# Fitting a minibinder to a Roseiflexus nucleotidyl transferase domain

How does a small protein cover a surface that is part grease, part charge and part backbone? This site, on a polymerase nucleotidyl transferase domain-containing protein from Roseiflexus, combines hydrophobic helix faces, a strand offering hydrogen bonds, and scattered acidic and basic side chains.

Target sequence: MADADGPGAGAPLRVPQGMTPEQFRSFASAVRNGAGHLGSDIRVQGSRTAGTARPDSDIDIAIRVSPERFNQLIRERFGTPNPGSAKEHTMLHALEERFGYPVDISVIREGGPFDRGPWVPLPNE

Starting minibinder, 70 residues: QRLSRPPEVEPGPDDYWVIVFPRASDADRLRRLLRARGRTPTVARLGSNILVRFRATSPADVDEIIRELQ

Computed backbone of the complex, before any changes:
């Protein structure tokens, strides 16, 4: 596949495969409520935006942060207690039950190996 | 078994290194490998990712560990 610009054929889907626009807005709200404390630049990546998903494919969410924040978050997560981790887990479980396929949320750093296309922004509303 | 997504490695403070895994099964493999070699890894979560922190003597030590996982 291609580099930073969008490696797949054609433009990515604005609404991921397996969702209506209304479902996507509800999904986005849940993700921002449950994981927005990690960062605000939230993207949908992977097969469901490329149009190549199978019914059981995960939906891949990336939260893009600065390299400094990436390192801070990684270090912070070994501290105790970590209520942010519990909040994220609860939201992920609820969404997987509702949609019937796995939800993967990864924090990625700007300029890192996973900061690449194709992607679409997660709606704010 | 091969990893579902390449691990991302960051040096931590005081000779700690962290590998980021998308799958718990891959993280569990690393934990077992490290314990078999007398090391004491710890685990945390960040979103859906599993973080495994451990002590290593050098970047080459980490590279060898990653090769054994793959």
């Amino acid at each position: 596949m291609a580099d930073a610009d969008g490696p797949g054929a054609g433009a990515p889907l604005r609404v991921p495969q397996g969702m209506t626009p209304e479902q996507f807005r509800s999904f986005a709200s849940a993700v921002r409520n449950g994981a927005g404390h990690l960062g605000s630049d939230i993207r949908v990546q992977g097969s469901r935006t490329a149009g190549t998903a199978r019914p059981d494919s995960d939906i891949d969410i990336a939260i893009r942060v600065s390299p400094e924040r990436f390192n801070q978050l990684i270090r912070e997560r070994f501290g105790t207690p970590n209520p942010g981790s519990a909040k994220e887990h609860t939201m992920l479980h609820a969404l997987e039950e509702r949609f019937g396929y796995p939800v993967d949320i990864s924090v990625i750093r700007e300029g890192g190996p996973f900061d690449r296309g194709p992607w679409v922004p997660l709606p704010n509303e | 078994q091969r990893l579902s997504r390449p691990p991302e490695v960051e040096p931590g403070p005081d000779d700690y290194w962290v590998i980021v895994f998308p799958r718990a099964s891959d993280a569990d493999r690393l934990r077992r490998l490290l314990r078999a070699r007398g090391r004491t890894p710890t685990v945390a979560r960040l979103g859906s990712n599993i973080l495994v922190r451990f002590r290593a003597t050098s970047p080459a030590d980490v590279d060898e560990i990653i090769r054994e996982l793959q």

Every structure here, and every gain, loss or tie, comes from computation rather than measurement. Each variant is built on and compared with the working design, the best so far, which stays the same unless a replacement is stated. All mutations are in the binder.

## The sheet against the target helix

Problem: What follows from changing threonine 42 to glutamate and leucine 51 to tyrosine, on the third and fourth strands?

Solution: Predicted affinity is much lower. Leu51 rests against the target's Ile74, Arg77 and Phe78, whereas tyrosine loses Arg77. Glu42 makes fuller contact with Phe78 than threonine does, but a charge is a poor partner for that ring. Either mutation could be responsible.

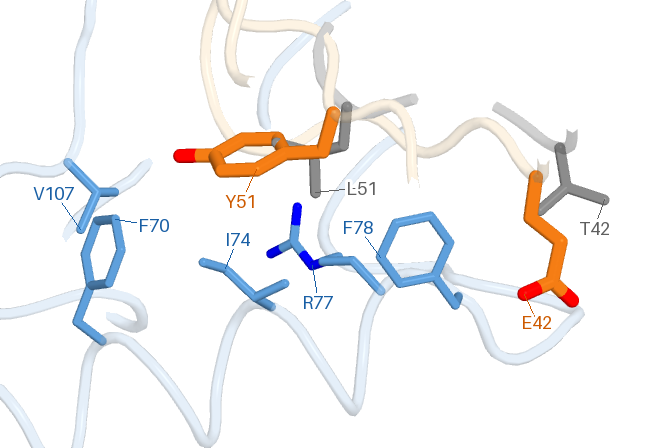
Leucine 51 to tyrosine and threonine 42 to glutamate near Ile74, Arg77 and Phe78, with old side chains gray, new ones orange and target residues blue. Each close-up shows one of several predicted models, with close polar atoms joined by dashes; the discussion ignores those that don't recur across predictions.

Problem: How does the binder fare with arginine 5 to lysine, alanine 44 to leucine and valine 52 to isoleucine?

Solution: The modelled interface deteriorates sharply, and no reliable pose emerges. In the working design, Ala44 sits against the target's Arg77 and Phe78, where leucine may be too large. Arg5 hydrogen-bonds to target Ser106, which lysine might not reproduce, while Val52 only grazes Phe78.

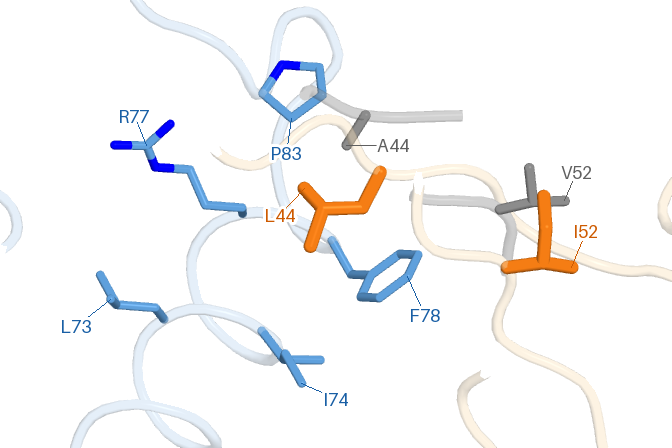
Alanine 44 to leucine and valine 52 to isoleucine, with target Ile74, Arg77 and Phe78.

## The hairpin loop and the strands around it

Problem: What about proline 11 to glycine in the first strand, with serine 48 to glutamate in the loop joining the third and fourth?

Solution: This is predicted to weaken binding greatly, leaving the binder's placement uncertain. Ser48 hydrogen-bonds to the backbone of target Val103 and Ile105 and lies against Asp104. Glutamate probably overreaches those partners and repels the aspartate. Glycine may also loosen the first strand.

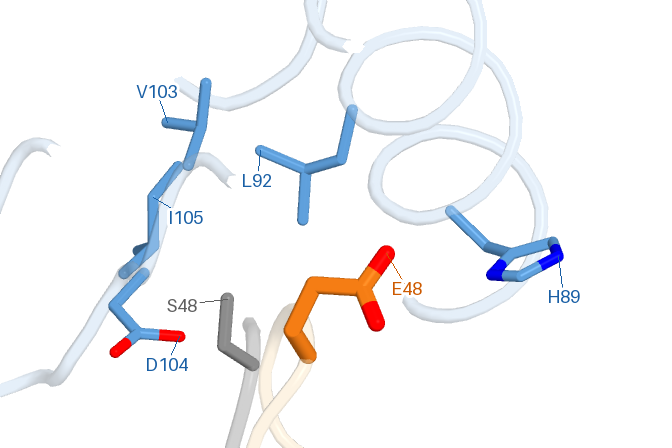
Serine 48 to glutamate, with target Val103, Asp104 and Ile105.

Problem: What is the effect of glutamate 10 to lysine, leucine 46 to glutamine and arginine 53 to lysine?

Solution: They are expected to hurt badly, and the complex cannot be modelled with confidence. Glu10 forms a salt bridge with target Arg109, so lysine would turn attraction into repulsion. Glutamine puts a polar amide where Leu46 meets target Leu73, Arg77 and Val107. Position 53, beside target Phe78, keeps its charge.

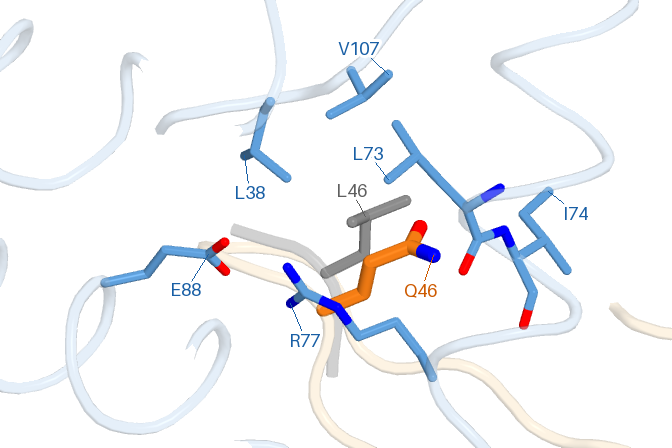
Leucine 46 to glutamine, laid onto the working design's pose near target Leu73, Arg77 and Val107.

Problem: Where do glutamate 8 to lysine, valine 43 to phenylalanine and glycine 47 to aspartate lead?

Solution: Predicted affinity is far lower, with no dependable pose. Glu8 also pairs with target Arg109, a bridge that lysine cannot make. The backbone of Gly47 hydrogen-bonds to target Glu88, so aspartate would bring like charges together. Val43 hardly meets the target, and its role is unclear.

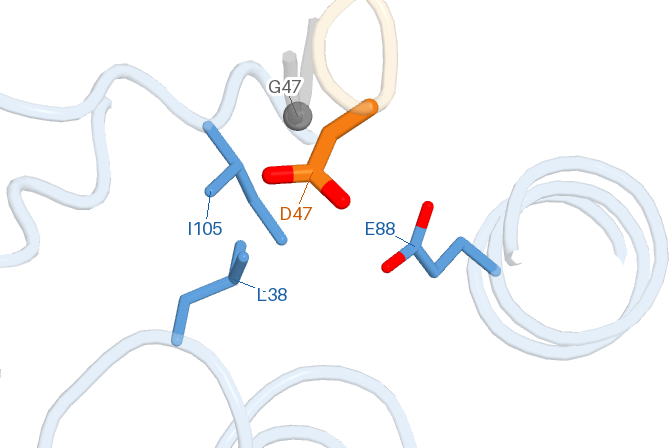
Glycine 47 to aspartate, with target Leu38, Glu88 and Ile105.

Problem: How does the sheet respond to alanine 44 to glutamine, leucine 51 to asparagine and arginine 53 to tryptophan?

Solution: The modelled interface deteriorates severely and has no trustworthy arrangement. All three original residues touch target Phe78. Amides would cover this greasy patch poorly and tryptophan may crowd it, though the effects cannot be separated.

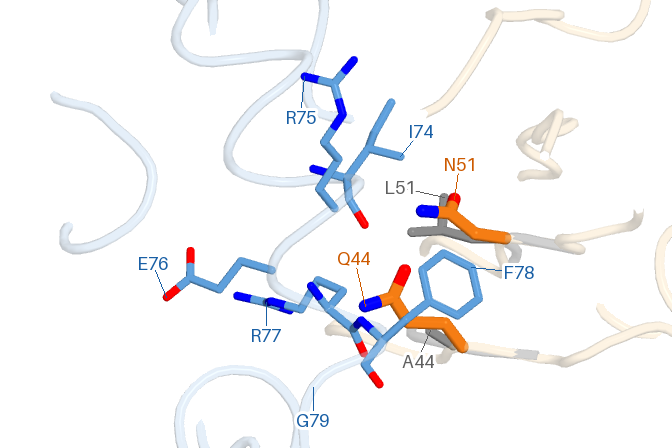
Alanine 44 to glutamine and leucine 51 to asparagine, laid onto the working design's pose beside target Ile74, Arg77 and Phe78.

Problem: What happens with arginine 5 to serine, glutamate 8 to leucine and glycine 47 to arginine?

Solution: The combination is predicted to weaken binding markedly, and no clear pose results. Leucine might preserve Glu8's contact with target Phe70, Pro113 and Phe114, but not its salt bridge. Serine shortens the reach of position 5 toward target Phe114. Arg47 could in principle pair with target Glu88, but would bring charge near Leu38 and Ile105.

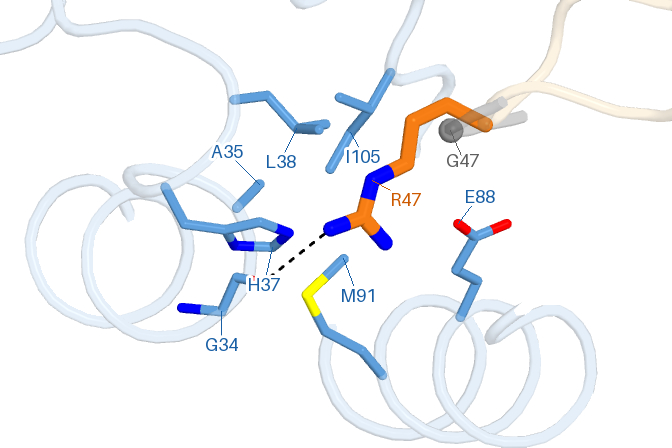
Glycine 47 to arginine, with target Leu38, Glu88, Met91 and Ile105.

Problem: What comes of valine 20 to isoleucine, threonine 42 to isoleucine and serine 48 to valine?

Solution: These mutations are expected to hurt greatly, with the docking left unresolved. Val20 and Thr42 only brush the target. The likelier cause is position 48, where valine lacks the hydroxyl that serine offers to the target's backbone.

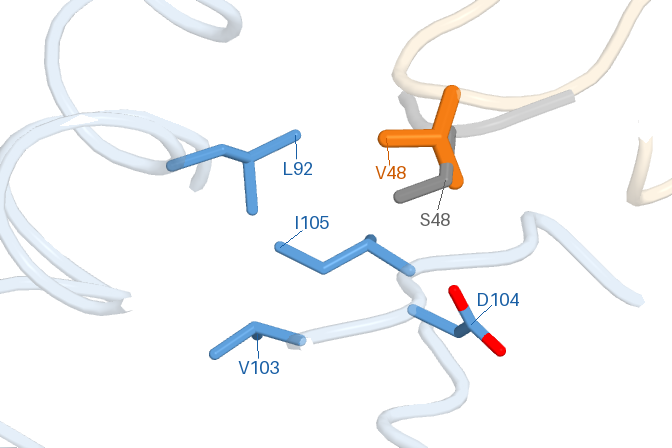
Serine 48 to valine, with target Leu92, Val103, Asp104 and Ile105.

Problem: How do glutamate 8 to glycine, arginine 45 to glutamine and serine 48 to aspartate play out?

Solution: Predicted affinity is again much lower, and the pose is unreliable. Glycine removes the side chain that bridges to target Arg109, and Asp48 would put an acid beside target Asp104. Arg45 bonds to target Arg77 through its backbone, which glutamine could in principle still do.

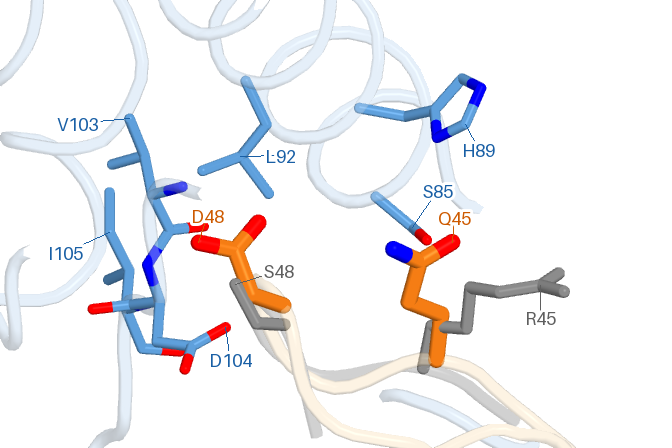
Serine 48 to aspartate and arginine 45 to glutamine, laid onto the working design's pose near target Val103, Asp104 and Ile105.

## The leucines on the sheet

Problem: What do leucine 46 to methionine and leucine 51 to alanine do together?

Solution: The modelled interface deteriorates, though less drastically than in the earlier variants. Met46 keeps leucine's partners on the target and adds Ile74. Ala51 retains Phe78 but no longer reaches Ile74 or Arg77, which suggests a gap that methionine cannot make up for.

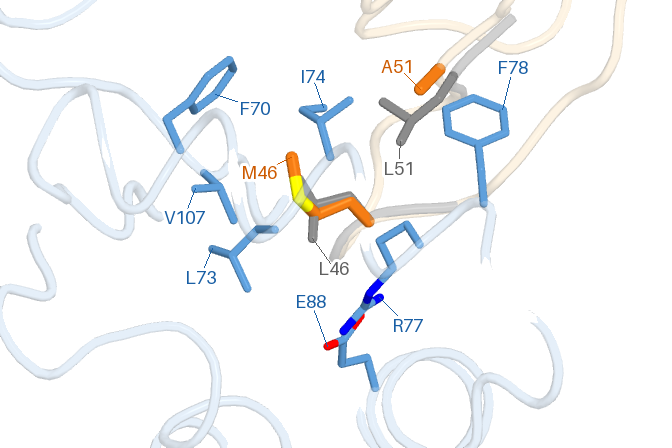
Leucine 46 to methionine and leucine 51 to alanine, with target Leu73, Ile74, Arg77, Phe78 and Val107.

Problem: What if glycine 12 to arginine, in the first strand, accompanies leucine 51 to phenylalanine?

Solution: The pair is predicted to weaken binding substantially. Position 12 has no lasting target contact as either residue. Like tyrosine, Phe51 keeps target Ile74 and Phe78 but loses Arg77, while the binder's Leu46 picks up target Leu38. A flat ring seems to fit here less well than branched leucine.

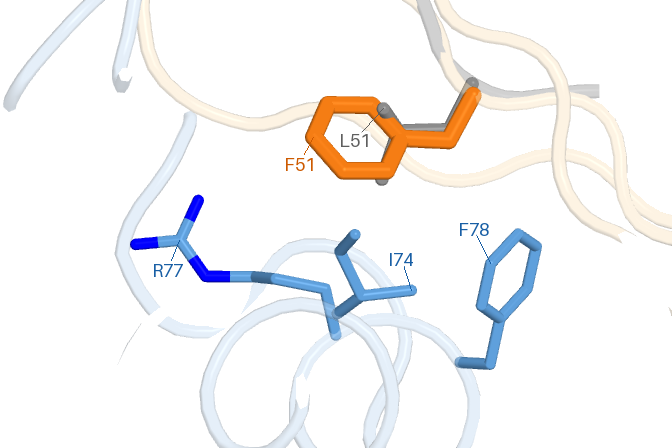
Leucine 51 to phenylalanine, with target Ile74, Arg77 and Phe78.

Problem: How does the design take glutamate 8 to leucine, leucine 46 to arginine and serine 48 to histidine?

Solution: They are expected to hurt severely, and no convincing complex forms in the model. Position 8 gives up its charge, Arg46 would sit near the target's own Arg77, and histidine is bulky for serine's place against the target strand. Any of these might suffice.

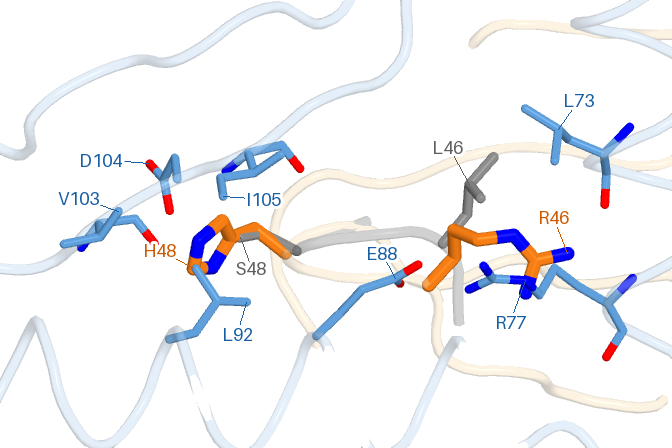
Leucine 46 to arginine and serine 48 to histidine, laid onto the working design's pose near target Leu73, Arg77, Asp104 and Ile105.

Problem: What results from proline 6 to alanine, glutamate 10 to lysine and leucine 46 to valine?

Solution: Predicted affinity is far lower, with the binder's position in doubt. Lys10 again reverses the charge facing target Arg109, and valine may be too short to reach target Leu73 and Val107. Pro6 has only a glancing contact with target Phe114 to lose.

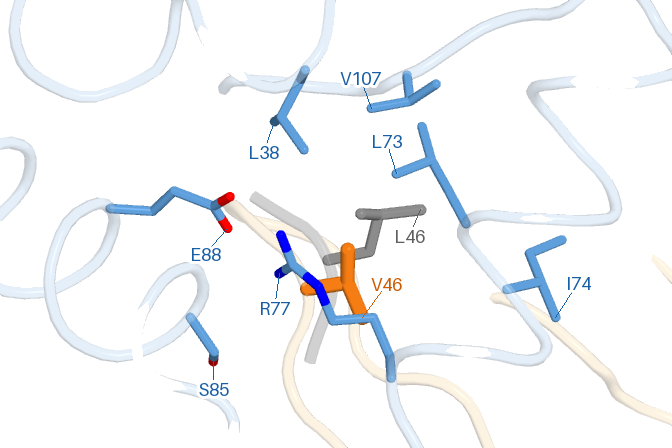
Leucine 46 to valine, laid onto the working design's pose near target Leu73, Arg77 and Val107.

## The surface around target Leu38 and Glu88

Problem: What is the outcome of aspartate 15 to glycine and glycine 47 to phenylalanine, both in loops?

Solution: Predicted affinity is about the same, so the working design stays. Phe47 keeps the backbone bond to target Glu88, and its ring spreads over Ala35, Leu38, Met91, Leu92 and Ile105. Elsewhere, Glu10 and Val20 gain contacts, but Arg5 and Asn49 lose hydrogen bonds to target Ser106, and Leu46 leaves target Leu73. Gains and losses may cancel. Position 15 makes no steady contact before or after.

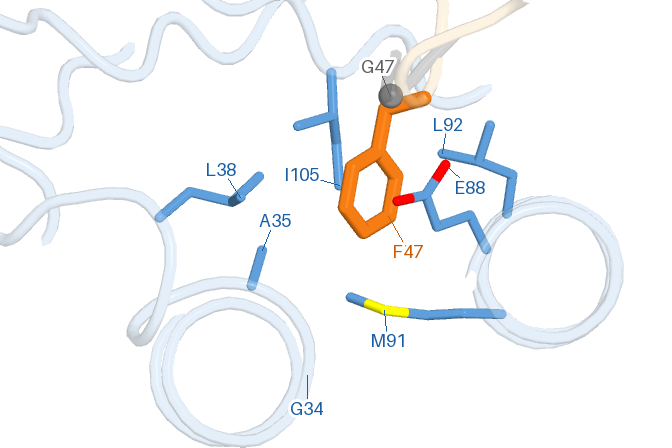
Glycine 47 to phenylalanine, with target Ala35, Leu38, Glu88, Met91, Leu92 and Ile105.

Problem: And what of glycine 12 to phenylalanine with glycine 47 to leucine?

Solution: The modelled interface improves, and this variant becomes the working design. Phe12 lies against target Ile74, Arg75 and Phe78, where glycine had no steady contact. Leu47 touches target Ala35, Leu38 and Ile105 and preserves the bond to Glu88. The binder's Glu10 and Pro11 gain hydrogen bonds to target Asn71, although Arg5 loses its bond to Ser106. Both mutations plausibly bury hydrophobic surface, and neither can be credited alone.

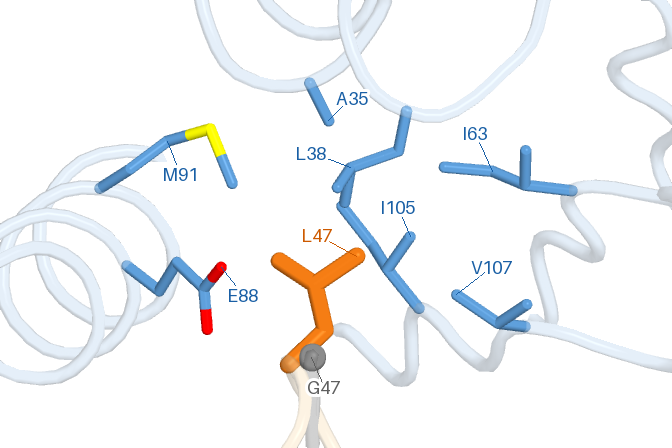
Glycine 47 to leucine, with target Ala35, Leu38, Glu88 and Ile105.

## The charged edges

Problem: What changes with arginine 5 to glutamate, glutamate 8 to aspartate and proline 22 to glutamine?

Solution: The set is predicted to strengthen binding, and all three mutations join Phe12 and Leu47 in the working design. Arg5 sits close to the like charge of target Arg116, whereas Glu5 forms a salt bridge with it. Asp8 retains the bridge to target Arg109, and Gln22 adds target Ser106 to its contact with Phe114. Leu47 slips off target Ala35, and Asn49 loses its bond to Ser106. Replacing repulsion with attraction is a likely explanation, though it is not isolated.

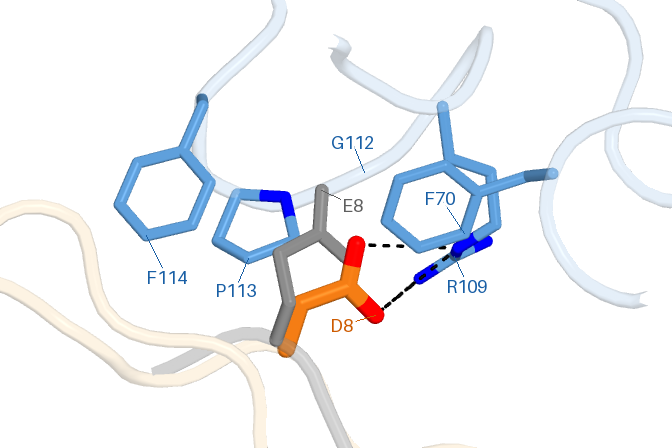
Glutamate 8 to aspartate, with target Phe70, Arg109, Pro113 and Phe114.

Problem: How does the binder respond to alanine 36 to serine in its helix, serine 48 to lysine and arginine 53 to alanine?

Solution: This is expected to hurt considerably. Lys48 gains a salt bridge with target Asp104 and keeps the backbone pairing with Ile105, but loses serine's side-chain hydrogen bonds to both. Ala53 still touches target Phe78, and position 36 stays clear of the target. The binder's Pro6, Asp8 and Glu10 each shed some packing, hinting that the new bridge comes with a poorer overall fit.

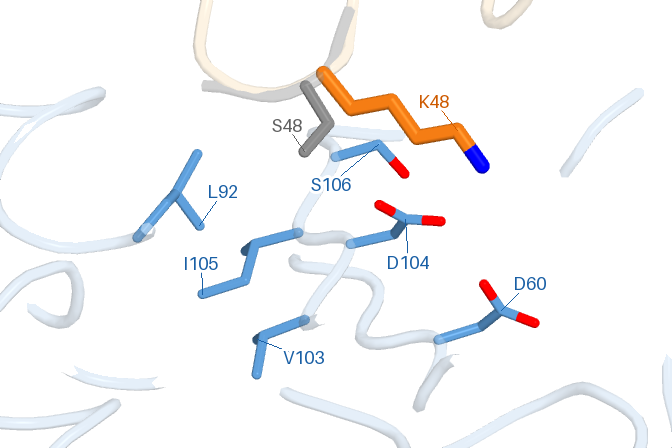
Serine 48 to lysine, with target Val103, Asp104 and Ile105.

## What this target asks of a binder

The best design carries Glu5, Asp8, Phe12, Gln22 and Leu47. Its interface is modelled with confidence, and its predicted affinity is much higher than that of the starting design.

Final sequence: QRLSEPPDVEPFPDDYWVIVFQRASDADRLRRLLRARGRTPTVARLLSNILVRFRATSPADVDEIIRELQ

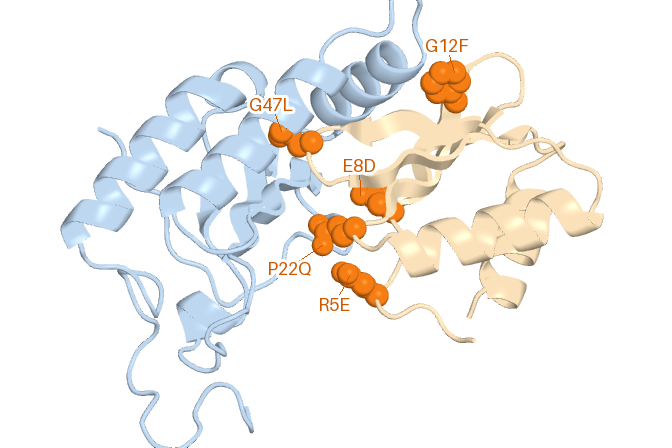
The final complex, with the target pale blue, the binder pale orange and side chains that differ from the start as orange spheres.

The predictions favor hydrophobic cover for the target's Ile74, Phe78 and the stem of Arg77, supplied by binder Phe12, Val18, Ala44, Leu46 and Leu51. Shape appears to matter at 51, where variants with smaller, polar or aromatic residues all fall behind. Leucine at 47 extends the cover to target Leu38 and Ile105 while its backbone holds Glu88.

They also favor acids at binder positions 5, 8 and 10, facing target Arg116 and Arg109, and a small hydroxyl side chain, serine, at 48 against the target strand.

Since mutations come in groups, the warnings are inferences: avoid removing or reversing the charge at 8 or 10, placing polar residues at 46 or 51, adding charge at 47, enlarging Ala44, or replacing Ser48, even for a new salt bridge.